Scientist: This site on a DUF4440 domain-containing protein from Actinomycetes sets aromatic and methionine side chains beside arginines, acidic groups and a serine-rich loop. How does a binder cover the greasy parts while satisfying their polar neighbours?

The target is: MADDGTEAELIALAAAWAEAIVANDAARIAAFVTEDWVLVSESGVSPGHEFLAMVGSAELTHSAMTAVGETRVRVWGDTAVLTARITNTAHYRGRRFDADEWTTDVFVRRDGRWRCAVSHYSRADDRALGPTSSLRGDVAATSAGLLSPERPRRPP

The starting minibinder, 67 residues long, is: MSEKEKKKKEFLELVEEAFEAKDKYKETGDEKARKRFYSLMRKLKKISRENGISFPFLFDLLWYGIE

The predicted pose of the binder on its target:
């Protein structure tokens, strides 16, 4: 039995989480994630507590974080997966980074509260897409499709 | 200060040195700065692996826009 209230709740939660990130408030951000939250990227798995420590010390700040298009939500009992394309602007020790990423966030519900346990993101790259690309057959009247990667210059 | 804390502090100091080398390369094209950046990246990967310092998020930032 699908629960449209749960999907709306999770979408609102994700928006509030982005607002906490742009507020650069480590305590507010921590309320949206599990204690063992991890961030997964091309370079590997980062402990969430290290991300929060950088926010708390003001070494890392975000000034913008915006969803591009619709957020996809899938719910299975007390587990949910949200997928969205997110742009953001961050600064690390005064150095500006602009990101445009496909993100997948895995939420778990415990004690009536949804919190993110895993965030996975990868760089979005529309340069490899033709106009006919599709992510999900008929419902992929979205802005993105499969990418032919042009890999960044990062040695293994 | 514990040995692990000393290694993490060393790691973070080298991260800053790598950003400085990257900044110089991006601003001036100085080939010595580029070589220093890549050398620091190799050292950072080694320190991270050998000491269990798991902070790949900073590697993503270091690699950002290098080319």
């Amino acid at each position: 039995m699908a629960d449209d209230g749960t999907e709306a709740e999770l979408i609102a939660l994700a928006a509030a989480w982005a607002e906490a990130i742009v507020a650069n408030d480590a305590a507010r951000i921590a309320a949206f994630v599990t204690e063992d939250w991890v961030l997964v990227s091309e370079s590997g798995v980062s402990p969430g507590h290290e991300f929060l420590a950088m926010v708390g010390s003001a070494e890392l700040t975000h000034s913008a974080m915006t969803a591009v298009g619709e957020t996809r939500v899938r719910v299975w009992g007390d587990t949910a997966v949200l997928t969205a394309r997110i742009t953001n602007t961050a600064h690390y020790r005064g150095r500006r980074f602009d990101a445009d990423e496909w993100t997948t966030d895995v939420f778990v519900r415990r004690d009536g509260r949804w919190r993110c346990a895993v965030s996975h993101y990868s760089r979005a790259d529309d340069r490899a897409l033709g106009p006919t690309s599709s992510l999900r057959g008929d419902v992929a009247a979205t802005s993105a499709g499969l990418l032919s990667p042009e890999r960044p210059r990062r040695p293994p | 200060m514990s040995e692990k804390e000393k290694k993490k502090k060393e790691f973070l100091e080298l991260v800053e040195e790598a950003f400085e080398a990257k900044d110089k390369y991006k601003e001036t094209g100085d080939e010595k700065a580029r070589k220093r950046f890549y050398s620091l990246m190799r050292k950072l990967k080694k320190i991270s692996r050998e000491n269990g310092i798991s902070f790949p998020f900073l590697f993503d930032l270091l690699w950002y826009g290098i080319e």

Colleague: We can compare each edited design with the incumbent, the best so far. All structures and binding outcomes here are computed rather than measured.

Scientist: What's the likely effect of E16Q, F19V and L61H?

Colleague: Likely a large loss in binding. In the incumbent's first helix, Glu16 forms salt bridges with target Arg93 and Arg95, while Phe19 rests against target Tyr92, Arg95 and Phe97. Binder Leu61, in helix 3, meets the same two rings. The edits plausibly cost charge pairing and hydrophobic cover, but the new design cannot be placed reliably.

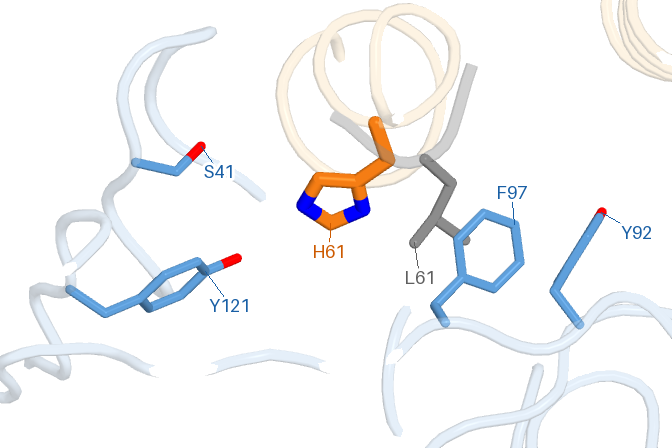
L61H, overlaid on the incumbent's pose near target Tyr92 and Phe97, with the old side chain gray, the new orange and target residues blue. In every panel, a dashed line is a polar contact in that particular model; only those that persist from model to model count as bonds in the text.

Scientist: Are K8Y, F19Q and S54F tolerated without loss of affinity?

Colleague: No, predicted affinity falls sharply, and the binder shifts. Its helix 1 loses the Lys8 salt bridge to target Glu50, and Gln19 keeps only target Arg95. In the binder's loop, Phe54 lacks serine's hydrogen bond to the target's Val45 backbone. Any of these could contribute.

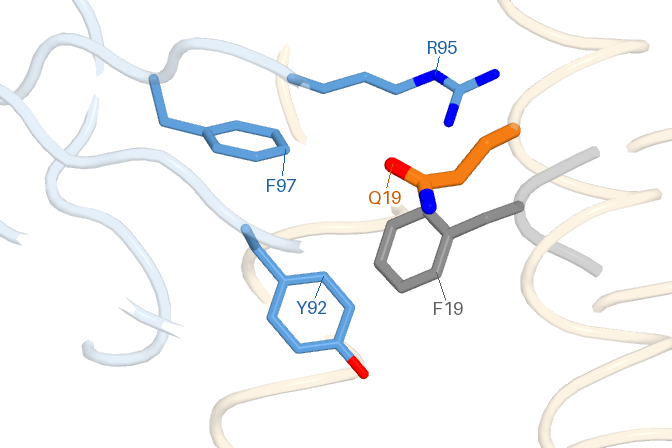
F19Q beside target Tyr92, Arg95 and Phe97.

Scientist: Is F19D with D60G and I66V an upgrade?

Colleague: No, a severe predicted downgrade, with no dependable pose. F19D offers a charge to an aromatic patch, and D60G removes the helix 3 side chain that hydrogen-bonds to target Ser41 and Ser43. Ile66, in the binder's tail, has no stable contact to lose.

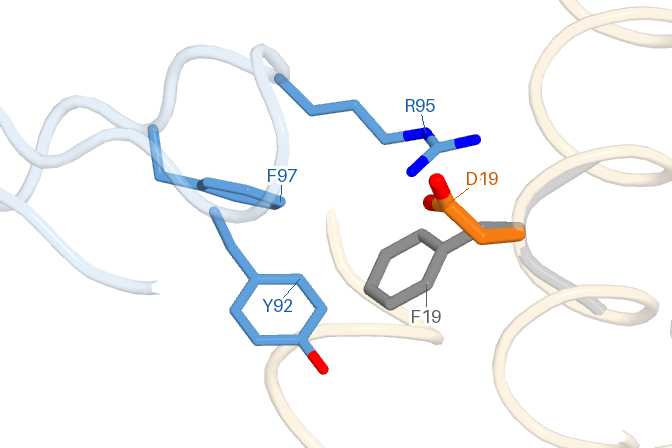
F19D, overlaid on the incumbent's pose near target Tyr92, Arg95 and Phe97.

Scientist: How does binding shift, if at all, with F19Y, Y38F and L61I?

Colleague: It is predicted to shift far downward. Binder positions 19 and 61 keep their partners, and 38, in helix 2, stays off the interface. Some contacts disappear elsewhere, including binder Phe55 against target Met54, but that hardly explains so large a drop.

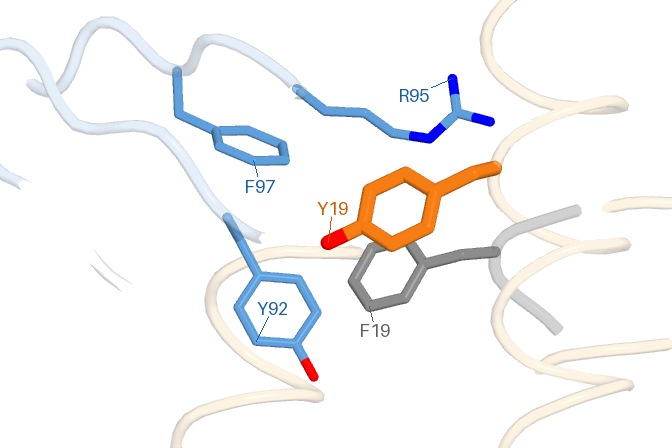
F19Y beside target Tyr92, Arg95 and Phe97.

Scientist: What about E20T, F55Y and E67A? Worth it?

Colleague: Probably not; binding is predicted to fall. The binder's loop residue 55 still meets target Glu50 and Met54, while its positions 20 and 67 make little or no contact either way. The pose moves, perhaps to accommodate the added hydroxyl.

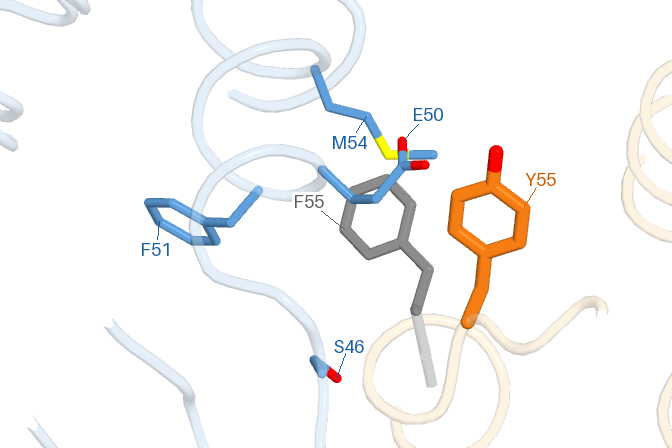
F55Y near target Glu50, Phe51 and Met54.

Scientist: What's the likely effect of D23E, K32E and I47H?

Colleague: Likely a gain in binding, and all three edits enter the incumbent. Glu23, in binder helix 1, preserves the salt bridge to target Arg95, and binder Glu16 now also lies against target Arg93. The longer acid may fit these arginines better, though the helix 2 edits at 32 and 47 could help without touching the target.

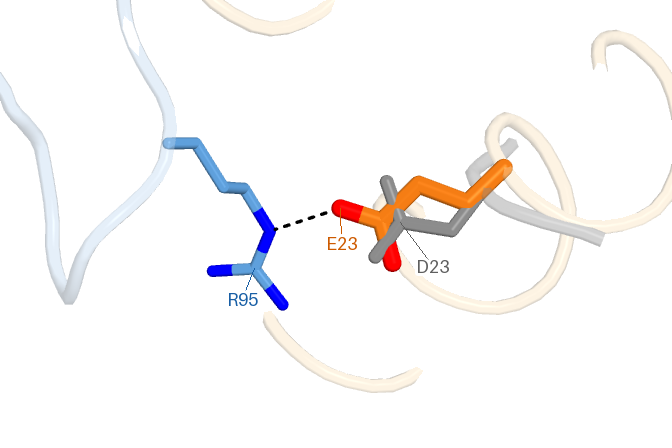
D23E beside target Arg95.

Scientist: Are S54R, L61V and Y64N tolerated?

Colleague: No, much of the predicted affinity is lost. The shorter binder Val61 keeps target Phe97 but misses Tyr92, suggesting poorer hydrophobic cover. Binder Arg54 trades the bond to target Val45 for contact with Pro47, while Asn64, in the binder's tail, retains tyrosine's contacts.

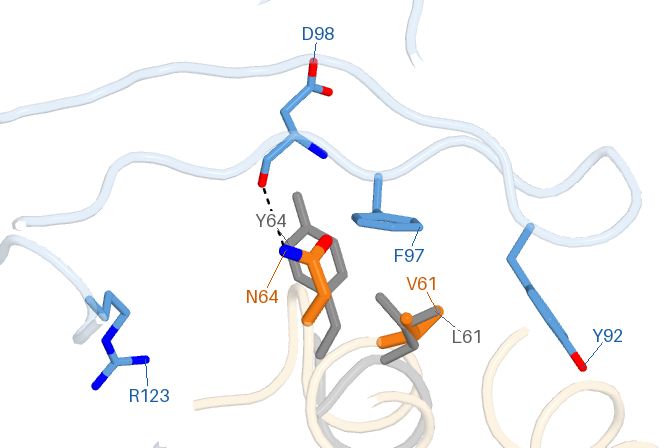
Y64N and L61V near target Tyr92, Phe97 and Asp98.

Scientist: Is E23D with L61F and Y64N an upgrade?

Colleague: No, a predicted downgrade. Binder Phe61 additionally reaches target Leu60 and Ala90. However, binder Asn64 loses the hydrogen bond to the target's Asp98 backbone, and binder Asp23 pairs with target Arg95 without packing against it. These losses may outweigh the broader contact, or the ring may fit poorly.

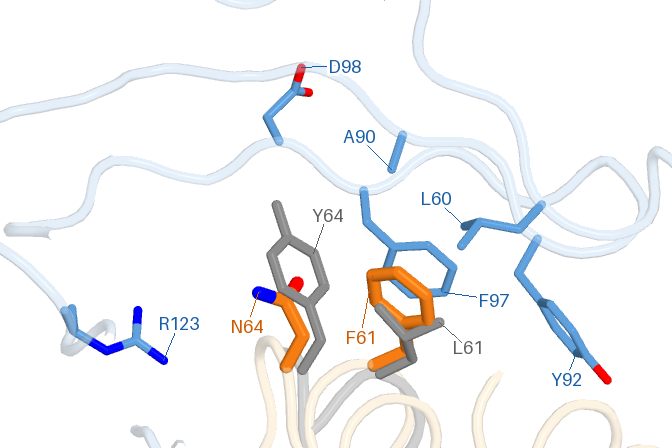
L61F and Y64N near target Leu60, Ala90, Tyr92, Phe97 and Asp98.

Scientist: Can you tell me how binding shifts with K4Y, S54Y and P56N?

Colleague: It shifts upward in the prediction, making this the incumbent. Binder Tyr54 gives up the bond to the target's Val45 backbone, but Asn56, opening binder helix 3, takes it over and bonds through its own backbone to target Ser46. Unlike proline, asparagine can donate hydrogen bonds, which should suit an exposed strand. Tyr4, in binder helix 1, also gains a hydrogen bond to target Glu50, so no single edit gets the credit.

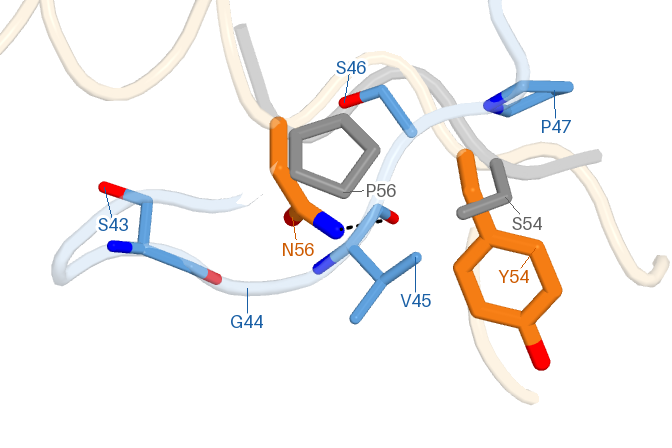
P56N and S54Y along target Ser43 through Pro47.

Scientist: Are L12V, E16G and F59Y worth making?

Colleague: Probably not; binding is predicted to fall steeply. In binder helix 1, Val12 only grazes target Met54, which leucine covers, and Gly16 abandons both arginine salt bridges. Closer contact between Tyr59, in binder helix 3, and target Ser43 apparently cannot compensate.

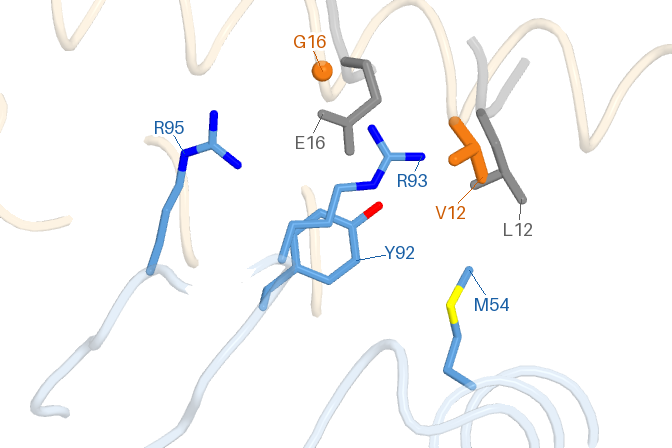
L12V and E16G near target Met54, Arg93 and Arg95.

Scientist: What's the likely effect of K45E, F55L and Y64L?

Colleague: Likely no real change, so the incumbent stays. Position 45, in binder helix 2, loses its bond to the target's Ser43 backbone. The new leucines keep target Glu50 and Phe97 but release Met54 and Asp98, suggesting that these particular contacts are dispensable.

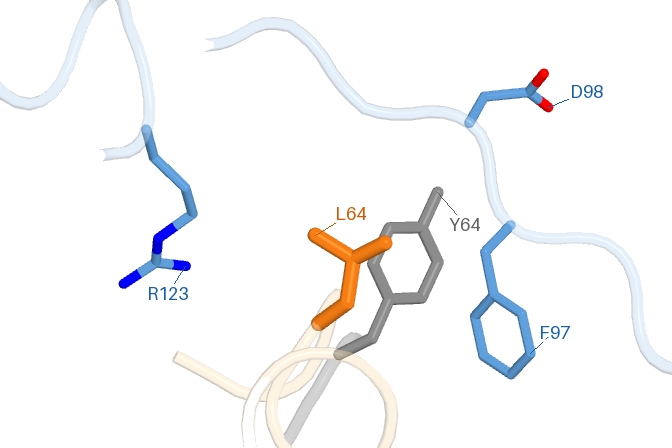
Y64L near target Phe97, Asp98 and Arg123.

Scientist: Are Y4H, L12Y and E16Y tolerated without losing affinity?

Colleague: No, modelled affinity drops heavily. Binder His4 loses the bond to target Glu50, and the new tyrosines merely brush the surface. Their bulk seems a poor substitute for leucine's fit against target Met54 and glutamate's attraction to the arginines.

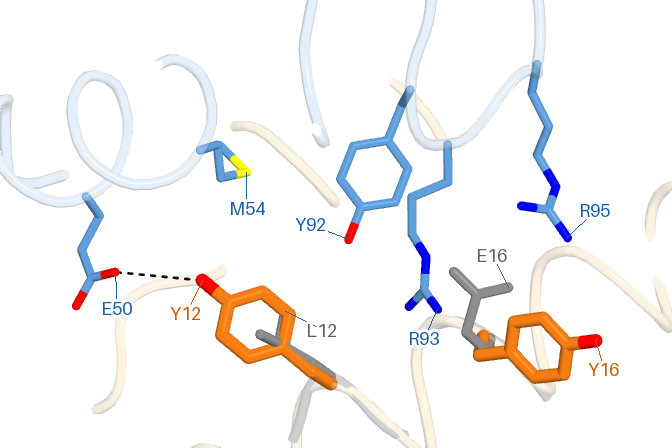
E16Y and L12Y near target Met54, Tyr92, Arg93 and Arg95.

Scientist: Is Y54L with F57E and D60N an upgrade?

Colleague: No, a major predicted downgrade, with a displaced pose. Phe57, in binder helix 3, nestles against target Ser46, Glu50, Phe51 and Met54; glutamate, probably too polar there, meets only target Leu60. Binder Asn60 keeps target Tyr121 but loses Ser41 and Ser43. Binder Leu54 does settle onto target Val45 and Ser46.

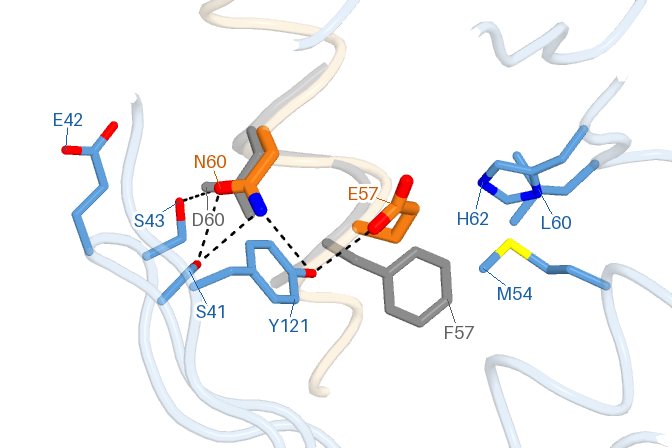
F57E and D60N near target Ser41, Ser43, Met54, Leu60 and Tyr121.

Scientist: How does binding shift, if at all, with Y38R, F55L and Y64L?

Colleague: Predicted binding doesn't really shift, and the incumbent stands. Binder position 38 remains off the interface, and the leucines again keep target Glu50 and Phe97. Aromatic rings appear optional at binder positions 55 and 64.

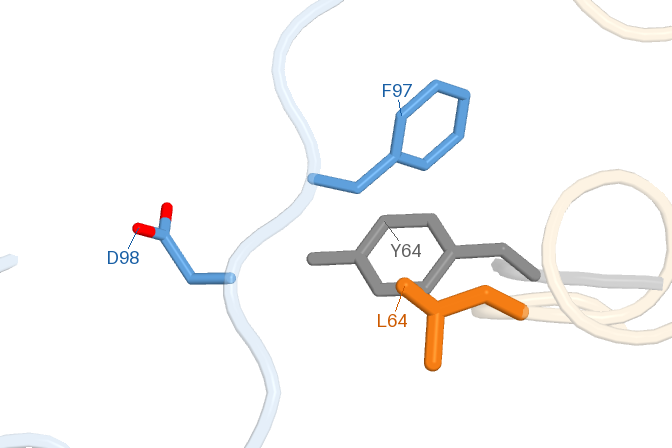
Y64L beside target Phe97 and Asp98.

Scientist: How about N56H, L61Q and E67V? Worth it?

Colleague: Probably not; a large fall in binding is expected. Binder His56 preserves asparagine's contacts, but polar Gln61 loses target Tyr92, and Val67 removes the binder tail's salt bridge to target Arg123. Binder Phe57 also loses its backbone bond to target Ser46, leaving several possible causes.

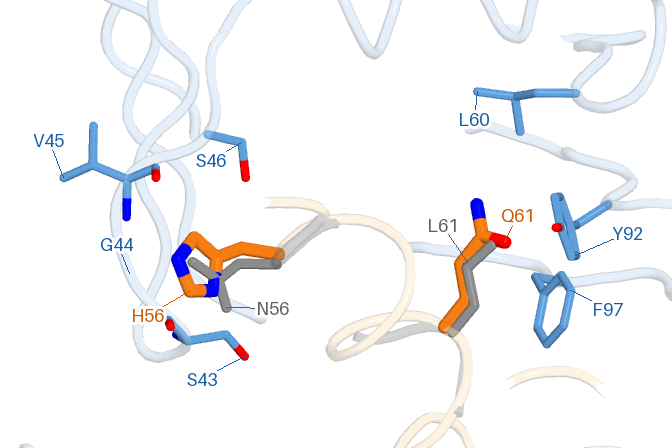
N56H and L61Q near target Val45, Ser46, Tyr92 and Phe97.

Scientist: What's the likely effect of E16R, Y38N and L61E?

Colleague: Likely a large loss in binding. Binder Arg16 forfeits the salt bridges and probably repels the target's arginines. In the altered pose, binder Glu61 exchanges target Tyr92 for a salt bridge with Arg123, and binder Asn38 reaches target Leu146, apparently too little in return.

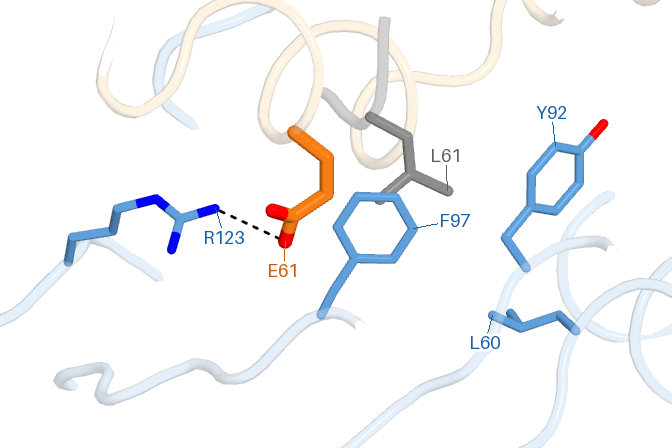
L61E near target Tyr92, Phe97 and Arg123.

Scientist: Are D60G, W63M and E67D tolerated?

Colleague: No, computed affinity declines and the binder moves. Its Gly60 has no side chain to bond with target Ser41, Ser43 or Tyr121, and its Asp67, perhaps too short, loses target Arg123. Position 63, in binder helix 3, gives up only a glancing contact.

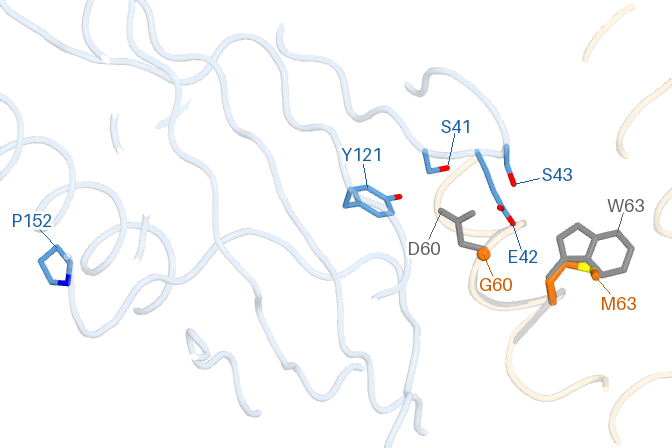
D60G and W63M near target Ser41, Ser43 and Tyr121.

Scientist: Is E23D with F55T and F59Q an upgrade?

Colleague: No, a predicted downgrade. Binder Asp23 again keeps the salt bridge to target Arg95 without the packing, while binder positions 55 and 59 retain their partners. Binder Leu12 also slips off target Met54, so the cause may be a generally looser fit.

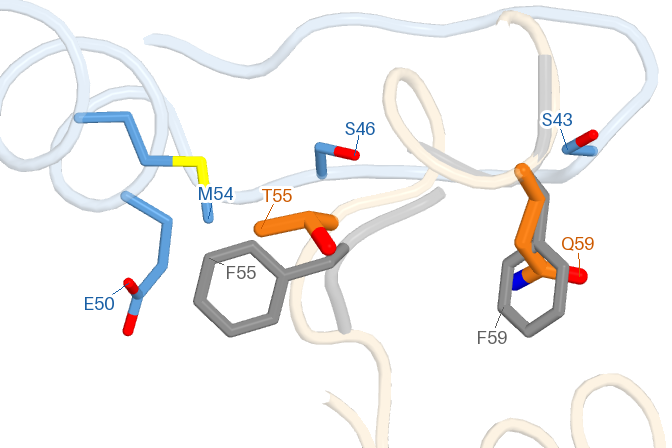
F55T and F59Q near target Ser43, Glu50 and Met54.

Scientist: Which design comes out best?

Colleague: The one carrying D23E, K32E, I47H, K4Y, S54Y and P56N. It is predicted to bind better than the start, with a confidently modelled interface.

Its sequence is: MSEYEKKKKEFLELVEEAFEAKEKYKETGDEEARKRFYSLMRKLKKHSRENGIYFNFLFDLLWYGIE

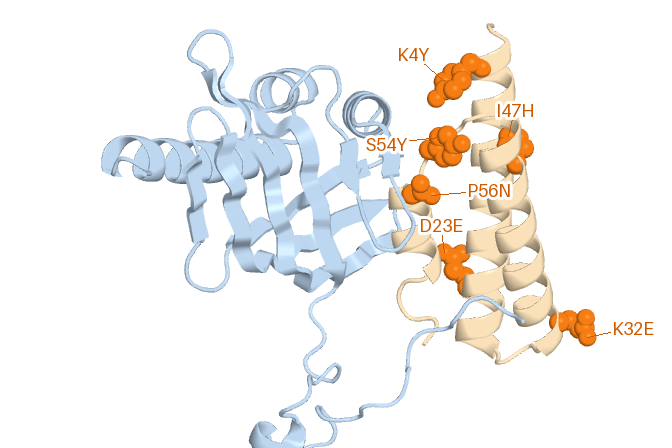
The final complex, with the target pale blue, the binder pale orange and side chains that differ from the start as orange spheres.

Scientist: So what does this target want from a binder?

Colleague: The predictions favor a closely fitted hydrophobic centre: binder Phe19 and Leu61 against target Tyr92 and Phe97, and binder Leu12 and Phe57 against target Met54. Around it, they favor glutamates at binder positions 16 and 23 for the target's arginines, binder Asp60 for the serine loop, and a hydrogen-bond donor at binder position 56 for the target's Val45 backbone. Binder positions 55 and 64 accept leucine.

Because the edits come in groups, each preference is an inference. Still, the predictions argue against removing those acids, putting polar or charged groups into the hydrophobic centre, or assuming that even close relatives can replace the binder's Phe19 and Leu61.